# Substitutions in a nanobody against an AraC-type domain

A surface of short strands and loops poses a particular chemical problem: a binder must fit around aliphatic side chains, accommodate charges of both signs, and replace the water it strips from polar groups. The site examined here, on a bacterial AraC-type arabinose-binding/dimerisation domain-containing protein, was such a surface, and the binder was a 124-residue nanobody. Every structure and outcome described here was predicted by a model, not measured in an experiment.

Target sequence: MNIQIIETNDIKEFSPDGIHSTPLLDDNNIRTLLLNLDTNQVVGPCQMDVPVIYYVIEGQGHLRVGDEQAKLQTGSLVVVPVEEVRSITADKHIRVLAVQVS

Starting nanobody: QVQLQESGGGLVQPGGSLRLSCAASGFTVSDYDMSWVRQAPGEGREWVSDISKGGDQTFYADSVKGRFTIARDNVKNTLYLLMDSLKSDDTAVYYCARQDHYYDGGEIANATHWGQGTQVTVSS

Structure prediction before any mutation:
Amino acid sequence: MNIQIIETNDIKEFSPDGIHSTPLLDDNNIRTLLLNLDTNQVVGPCQMDVPVIYYVIEGQGHLRVGDEQAKLQTGSLVVVPVEEVRSITADKHIRVLAVQVS
Amino acid sequence: QVQLQESGGGLVQPGGSLRLSCAASGFTVSDYDMSWVRQAPGEGREWVSDISKGGDQTFYADSVKGRFTIARDNVKNTLYLLMDSLKSDDTAVYYCARQDHYYDGGEIANATHWGQGTQVTVSS
């Protein structure tokens, strides 16, 4: 039996020089990343050819989609559709699970 | 070599105004997203404001919205933060930053470049 359990609470590294990205699971259909962002670090702006689920494990930040901004905090969940340009910025710090679904 | 040099801080009374400047060298300011970030005594850094490359979008933390304005002068290669209606809670060292973005499709462009900071003190 080959069940993988990943304890994301054990993955709390941040980098002062840029975001810290930890690949978790990567198979043919699902790619899962943990993104740890320190103050003012940013993932994006980008658009993807797959939808992406973002779930905030811990922290605070904001999402930008086009010219709109929304607050993200612990427990926030957002799905960004195919071709939507987005970015996530940490206010102080944020740990975000990213799930890319193909 | 990328360098950012902040200036324009100082002591001001509540309700007062300041303009902070960030002179950039080693890159063109309008080619990057640029930010202001602050750090109050004994606290972590806190995001304040962003301006997009090209300059057509600006963003603000809720705590400063309506009071602060981010701007840039492409001729002088300089970023500004115009601060009005200052409060004691705005007391901090203010840093400008060049945002280098991470693309989560596997490409990494992951350096935030900071200036040395300029002190803003709001007190009666």
């Amino acid at each position: 039996m080959n069940i993988q359990i990943i304890e994301t609470n054990d993955i709390k590294e941040f980098s002062p020089d840029g975001i810290h990205s930890t690949p978790l699971l990567d198979d043919n259909n699902i790619r899962t990343l943990l993104l740890n962002l320190d103050t003012n670090q940013v993932v994006g702006p980008c658009q993807m050819d797959v939808p992406v689920i973002y779930y905030v494990i811990e922290g605070q930040g904001h999402l930008r989609v086009g010219d709109e901004q929304a607050k993200l905090q612990t427990g926030s969940l957002v799905v960004v559709p195919v071709e939507e340009v987005r970015s996530i910025t940490a206010d102080k710090h944020i740990r975000v699970l990213a799930v890319q679904v193909s | 070599q990328v360098q950012l040099q902040e200036s324009g801080g100082g002591l001001v009374q509540p309700g007062g105004s300041l303009r902070l400047s960030c002179a950039a060298s080693g890159f063109t300011v309008s080619d990057y997203d640029m930010s202001w970030v602050r750090q109050a005594p004994g606290e972590g850094r806190e995001w304040v404001s962003d301006i997009s490359k090209g300059g057509d979008q600006t963003f603000y933390a809720d705590s400063v919205k309506g009071r602060f304005t981010i701007a840039r002068d492409n001729v002088k290669n300089t970023l500004y933060l115009l601060m009005d209606s200052l409060k004691s809670d705005d007391t901090a060292v203010y840093y400008c930053a060049r945002q280098d973005h991470y693309y989560d499709g596997g490409e990494i462009a992951n350096a935030t470049h900071w200036g040395q900071g300029t002190q803003v003190t709001v007190s009666s």

Residues are numbered sequentially along each chain, without an antibody numbering scheme. Each trial modified the best design so far, and substitutions were carried forward only where stated.

## 1. F59E

F59E replaced an aromatic ring in CDR2 with a carboxylate. The starting design could not be placed reliably on the target, so F59 had no assignable contacts. Once F59E was in the sequence, predicted affinity was lower. The variant's placement was also uncertain, leaving the loss unexplained.

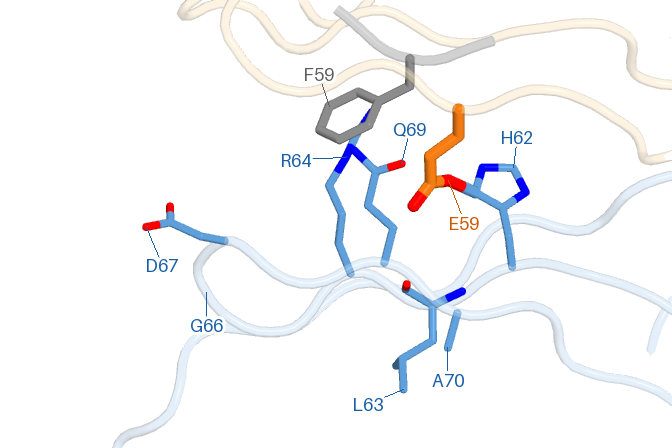
F59E is shown with the old side chain in gray, the new one in orange, and target residues including H62, R64 and Q69 in blue. Dashes in these pictures mark polar contacts in a single prediction; the text counts only contacts that most of the models share.

## 2. D104N

D104N converted a CDR3 acid with unknown partners into its neutral amide. Carrying D104N, the nanobody was predicted to bind worse than the starting design. No dependable model of the complex emerged to suggest why.

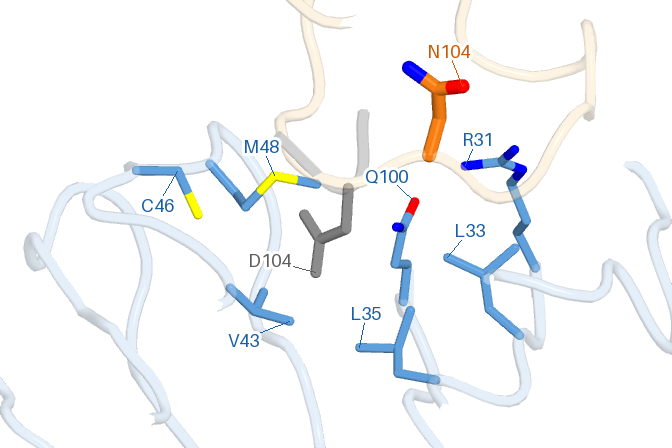
D104N is shown with target residues including R31, L33 and Q100.

## 3. Q99S and H101L

Q99S shortened a polar CDR3 side chain, and H101L exchanged a nearby imidazole for an aliphatic group. Neither original residue had defined contacts. For this variant, binding was expected to be weaker than that of the starting design. Its orientation remained unresolved, and the two effects could not be separated.

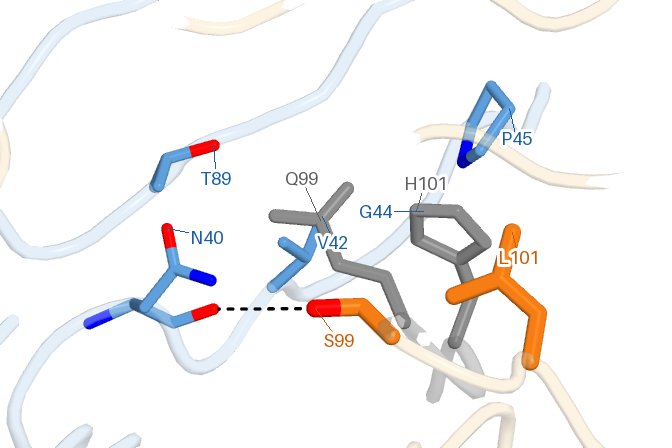
Q99S and H101L are shown with target residues including N40, V42 and G44.

## 4. G106N

G106N added an amide side chain at a CDR3 glycine whose position against the target was unknown. Carrying G106N, the nanobody was probably a weaker binder than the starting design, according to the prediction. Losing glycine may have restricted the loop, but there were no reliable contacts to support this.

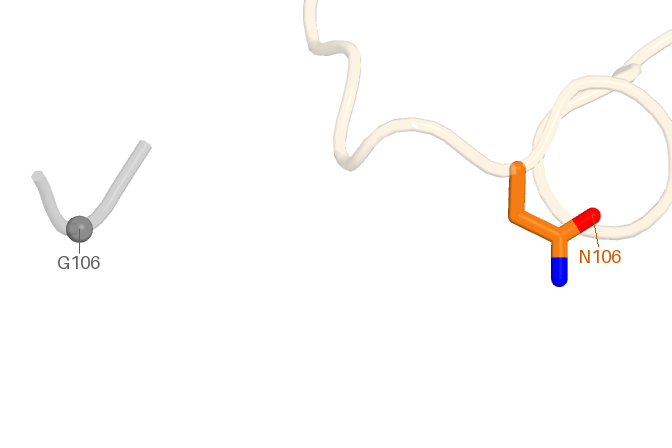
G106N is shown with the old binder laid onto the new pose and no target residue near enough to draw.

## 5. Q99Y

Q99Y put a large aromatic group in place of the CDR3 glutamine, whose partners were still undefined. With this modification, computed affinity fell. The complex again could not be modelled with confidence, so it was unclear why both a smaller and a larger residue had appeared in poorer variants.

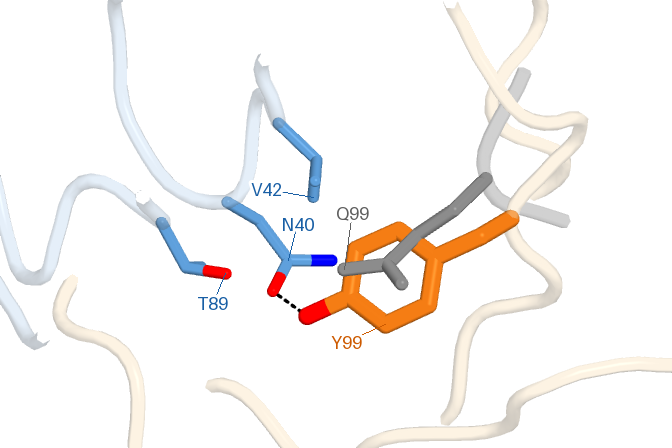
Q99Y is shown with target residues N40, V42 and T89.

## 6. D104T

D104T replaced the CDR3 aspartate, still without assigned contacts, with a neutral, β-branched residue. Once D104T was present, modelled affinity was lower than that of the starting design. No trustworthy binding geometry accompanied the change.

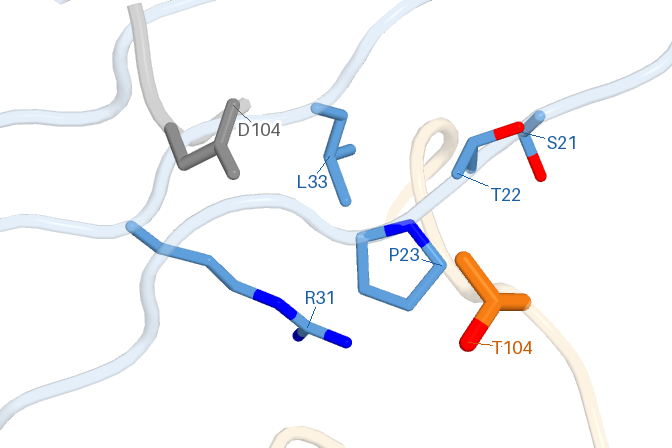
D104T is shown with the old binder laid onto the new pose, alongside target residues including S21, P23 and R31.

## 7. D104G

D104G removed the same unplaced side chain altogether. Carrying D104G, the nanobody was computed to bind worse than the starting design, and its placement stayed uncertain. Asparagine, threonine and glycine all lack aspartate's charge, which suggested a role for the carboxylate without identifying a partner.

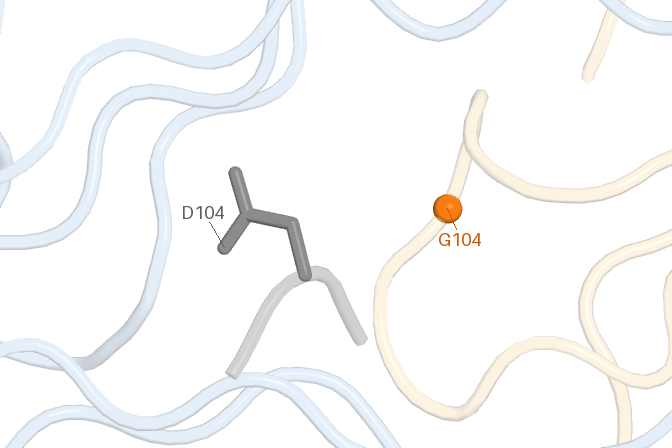
D104G is shown with the old binder laid onto the new pose and no target residue within drawing range.

## 8. N110A and A111E

N110A trimmed a CDR3 amide to a methyl group, while A111E added an acid beside it. Neither original residue had known contacts. For this variant, binding was expected to be far stronger than that of the starting design, and both substitutions were carried forward.

The complex now had a well-defined arrangement. Binder A110 formed a backbone-to-backbone hydrogen bond with target V42, and binder E111 lay against target D17. The pair may have helped CDR3 settle along the target strand containing V42, although neither substitution was tested alone.

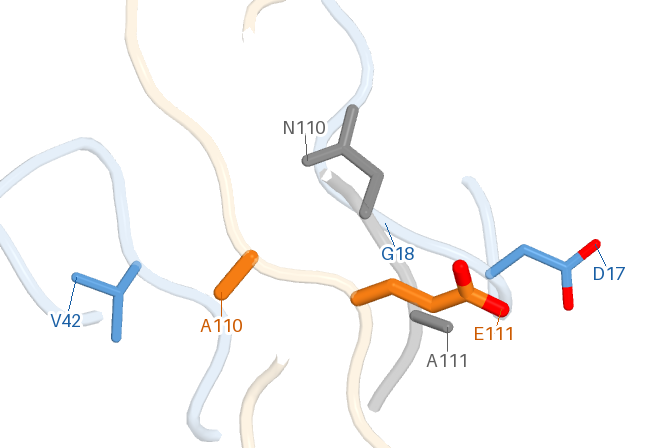
N110A and A111E are shown with the old binder laid onto the new pose, alongside target D17, G18 and V42.

## 9. S35T and Y102M

S35T added a methyl group to a CDR1 serine that hydrogen-bonded to target N40. Y102M replaced a CDR3 tyrosine that hydrogen-bonded to the backbone of target I19. Carrying both, the nanobody was predicted to be a far weaker binder than the best design so far. It no longer adopted a reliable position. Crowding at position 35, loss of the tyrosine's bond, or both could have been responsible.

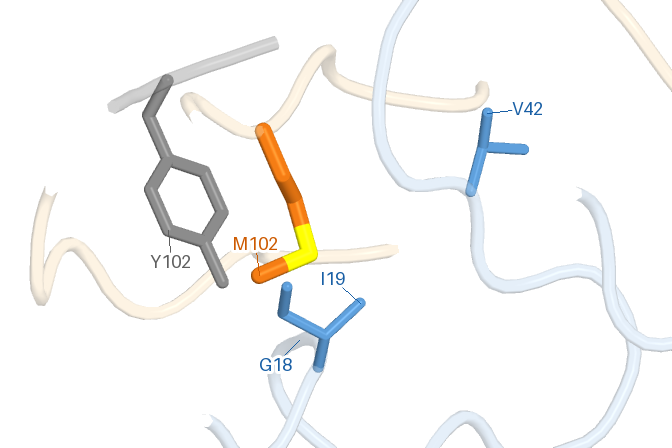
Y102M is shown with the variant laid onto the earlier design's pose, alongside target G18, I19 and V42.

## 10. E107H

E107H replaced a CDR3 glutamate that rested against target V43 and hydrogen-bonded to target Q100. Through this substitution, predicted affinity rose, and it was retained.

Binder H107 hydrogen-bonded to target S21 and contacted target L33, while binder F59 gained contact with target D67. A largely neutral ring that can still form hydrogen bonds may have suited this partly aliphatic patch better than a carboxylate.

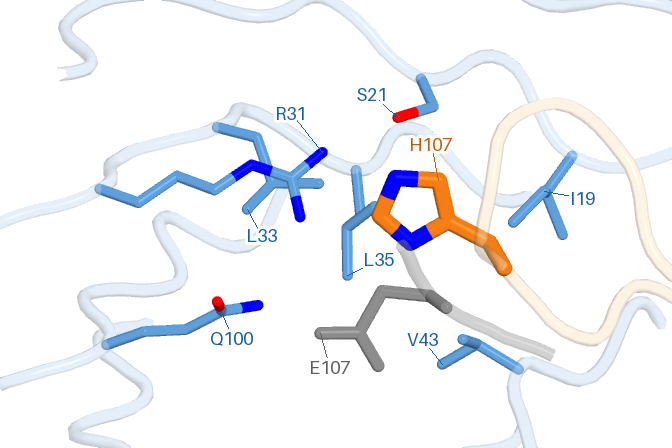
E107H is shown with target residues including S21, L33, V43 and Q100.

## 11. A97S

A97S added a hydroxyl at the base of CDR3, where alanine only grazed target N40. Once A97S was in the sequence, computed affinity was much lower than that of the best design so far.

Binder S97 gained a hydrogen bond to target N40, and binder D62 a salt bridge with target K71. However, binder F59 lost contact with target D67, and the backbone of binder Y60 lost its hydrogen bond to target Q69. Accommodating the hydroxyl may have shifted the interface at a cost that the new bonds did not repay.

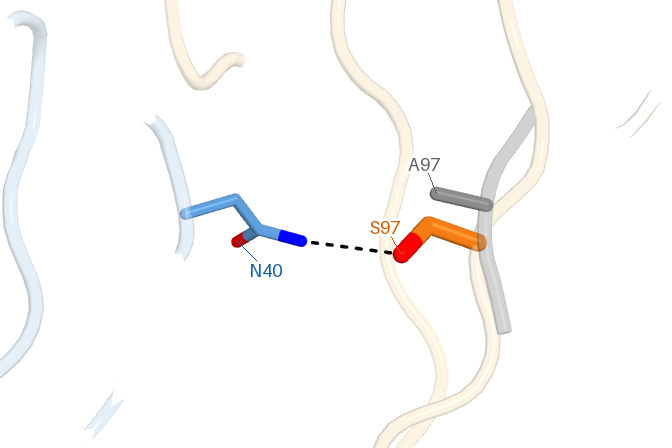
A97S is shown with target N40.

## 12. S35Q

S35Q placed a longer amide at the CDR1 serine that hydrogen-bonded to target N40. Carrying S35Q, the nanobody was modelled as binding far worse than the best design so far. Its placement became uncertain. Both variants that enlarged position 35 had this effect, consistent with limited room there, although only this one isolated the position.

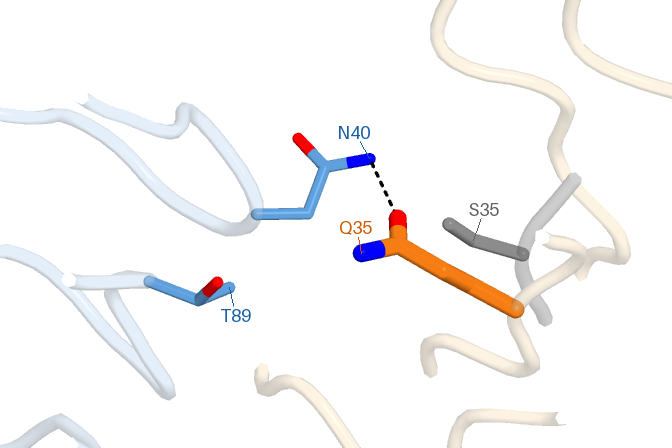
S35Q is shown with target N40 and T89.

## 13. E111T

E111T replaced a CDR3 glutamate whose negative charge sat close to that of target D17. For the E111T variant, binding was expected to be stronger than that of the best design so far, and the substitution was kept.

Binder T111 lay against target D17 and hydrogen-bonded to the backbone of target P16. Hydrogen bonds also appeared from binder Y102 to the target I19 backbone and from binder T112 to target N40. Those from binder Q99 to target N40 and binder H101 to the target G44 backbone were lost, as was contact between binder I108 and target C46. Relief of charge repulsion probably contributed to the net gain.

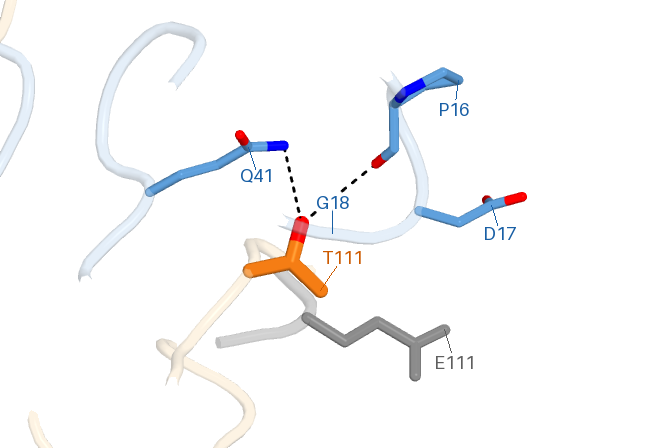
E111T is shown with target P16, D17, G18 and Q41.

## 14. T112I

T112I introduced a larger, nonpolar residue at the CDR3 threonine that hydrogen-bonded to target N40. Carrying T112I, the nanobody was predicted to be a much weaker binder than the best design so far. Isoleucine touched target N40 without that bond, and binder T111 lost its bond to the target P16 backbone. Covering an amide with hydrocarbon was a likely source of the penalty.

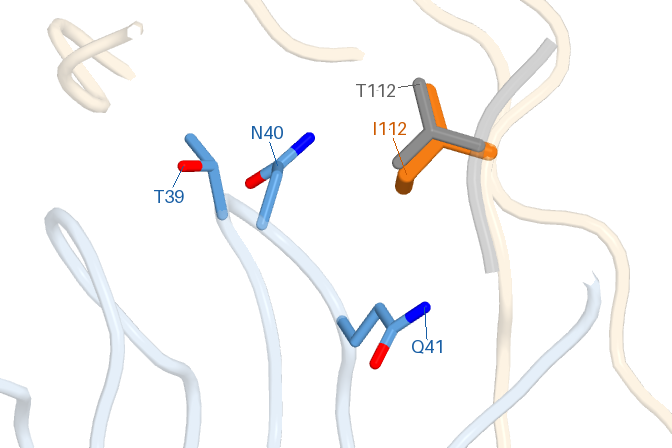
T112I is shown with target T39, N40 and Q41.

## 15. T112S

T112S removed the methyl group from the same threonine, a hydrogen-bond partner of target N40. With this modification, modelled affinity rose, and the substitution was carried forward. Binder S112 kept the bond, and binder Q99 regained its own to target N40. Together with the isoleucine result, this suggested that the position favored a hydroxyl with little surrounding bulk.

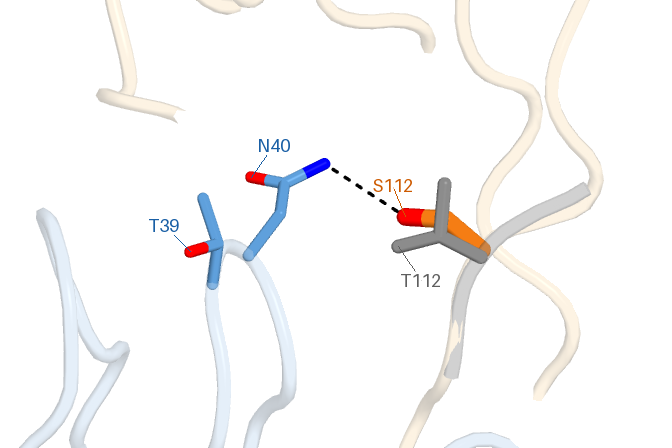
T112S is shown with target T39 and N40.

## 16. D50E

D50E lengthened a CDR2 acid that lay against target R64 and formed a salt bridge with it. Once D50E was in the sequence, predicted affinity was essentially unchanged, and aspartate was retained. Glutamate preserved the salt bridge, though not the packing, suggesting that charge mattered more than length.

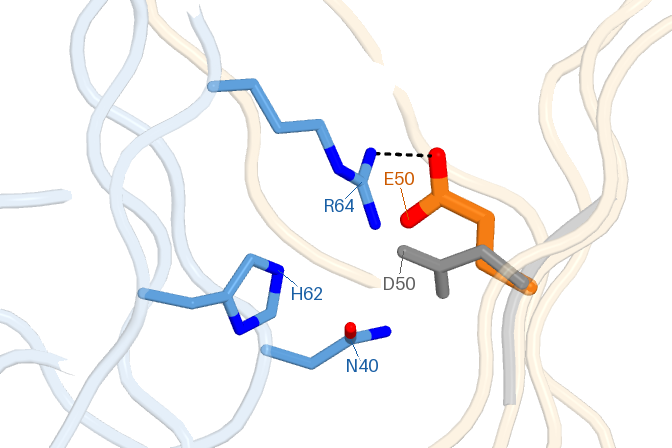
D50E is shown with target N40, H62 and R64.

## The resulting design and the target's preferences

The best design overall was that of trial 15, which differed from the start by E107H, N110A, A111T and T112S. It was predicted to bind far more strongly than the start, through a confidently modelled interface.

Final nanobody: QVQLQESGGGLVQPGGSLRLSCAASGFTVSDYDMSWVRQAPGEGREWVSDISKGGDQTFYADSVKGRFTIARDNVKNTLYLLMDSLKSDDTAVYYCARQDHYYDGGHIAATSHWGQGTQVTVSS

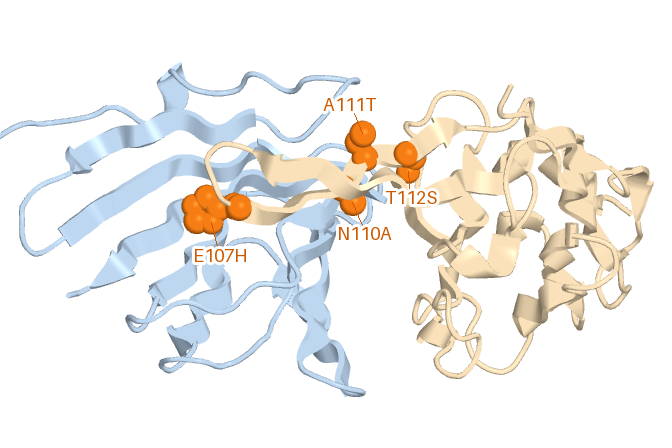
The whole final complex is shown with the target in pale blue, the binder in pale orange, and side chains that differ from the start as orange spheres.

The predictions favored a CDR3 that paired with the target's backbone, with binder I108 bonded to target G44 and binder A110 to target V42. Binder Y102, D104 and A109 gathered around target I19. Position 111 favored neutral threonine over glutamate; in the final model it contacted target D17 and G18 and hydrogen-bonded to target Q41. Histidine was preferred to glutamate at position 107, although its earlier contacts were not evident in that model.

Outside CDR3, either acid at binder position 50 could pair with target R64, and binder F59 rested on target R64 and Q69. Framework residues V37, R45, E46 and W47, which were never varied, added contacts with target N40, T39, K92, H62 and D91.

Target N40 was the polar center of the interface, hydrogen-bonded by binder S35, Q99 and S112. Around it, the predictions favored serine at positions 35 and 112 and alanine at 97. They argued against extra bulk at 35, a hydrophobic side chain at 112, an added hydroxyl at 97, and an acid facing target D17.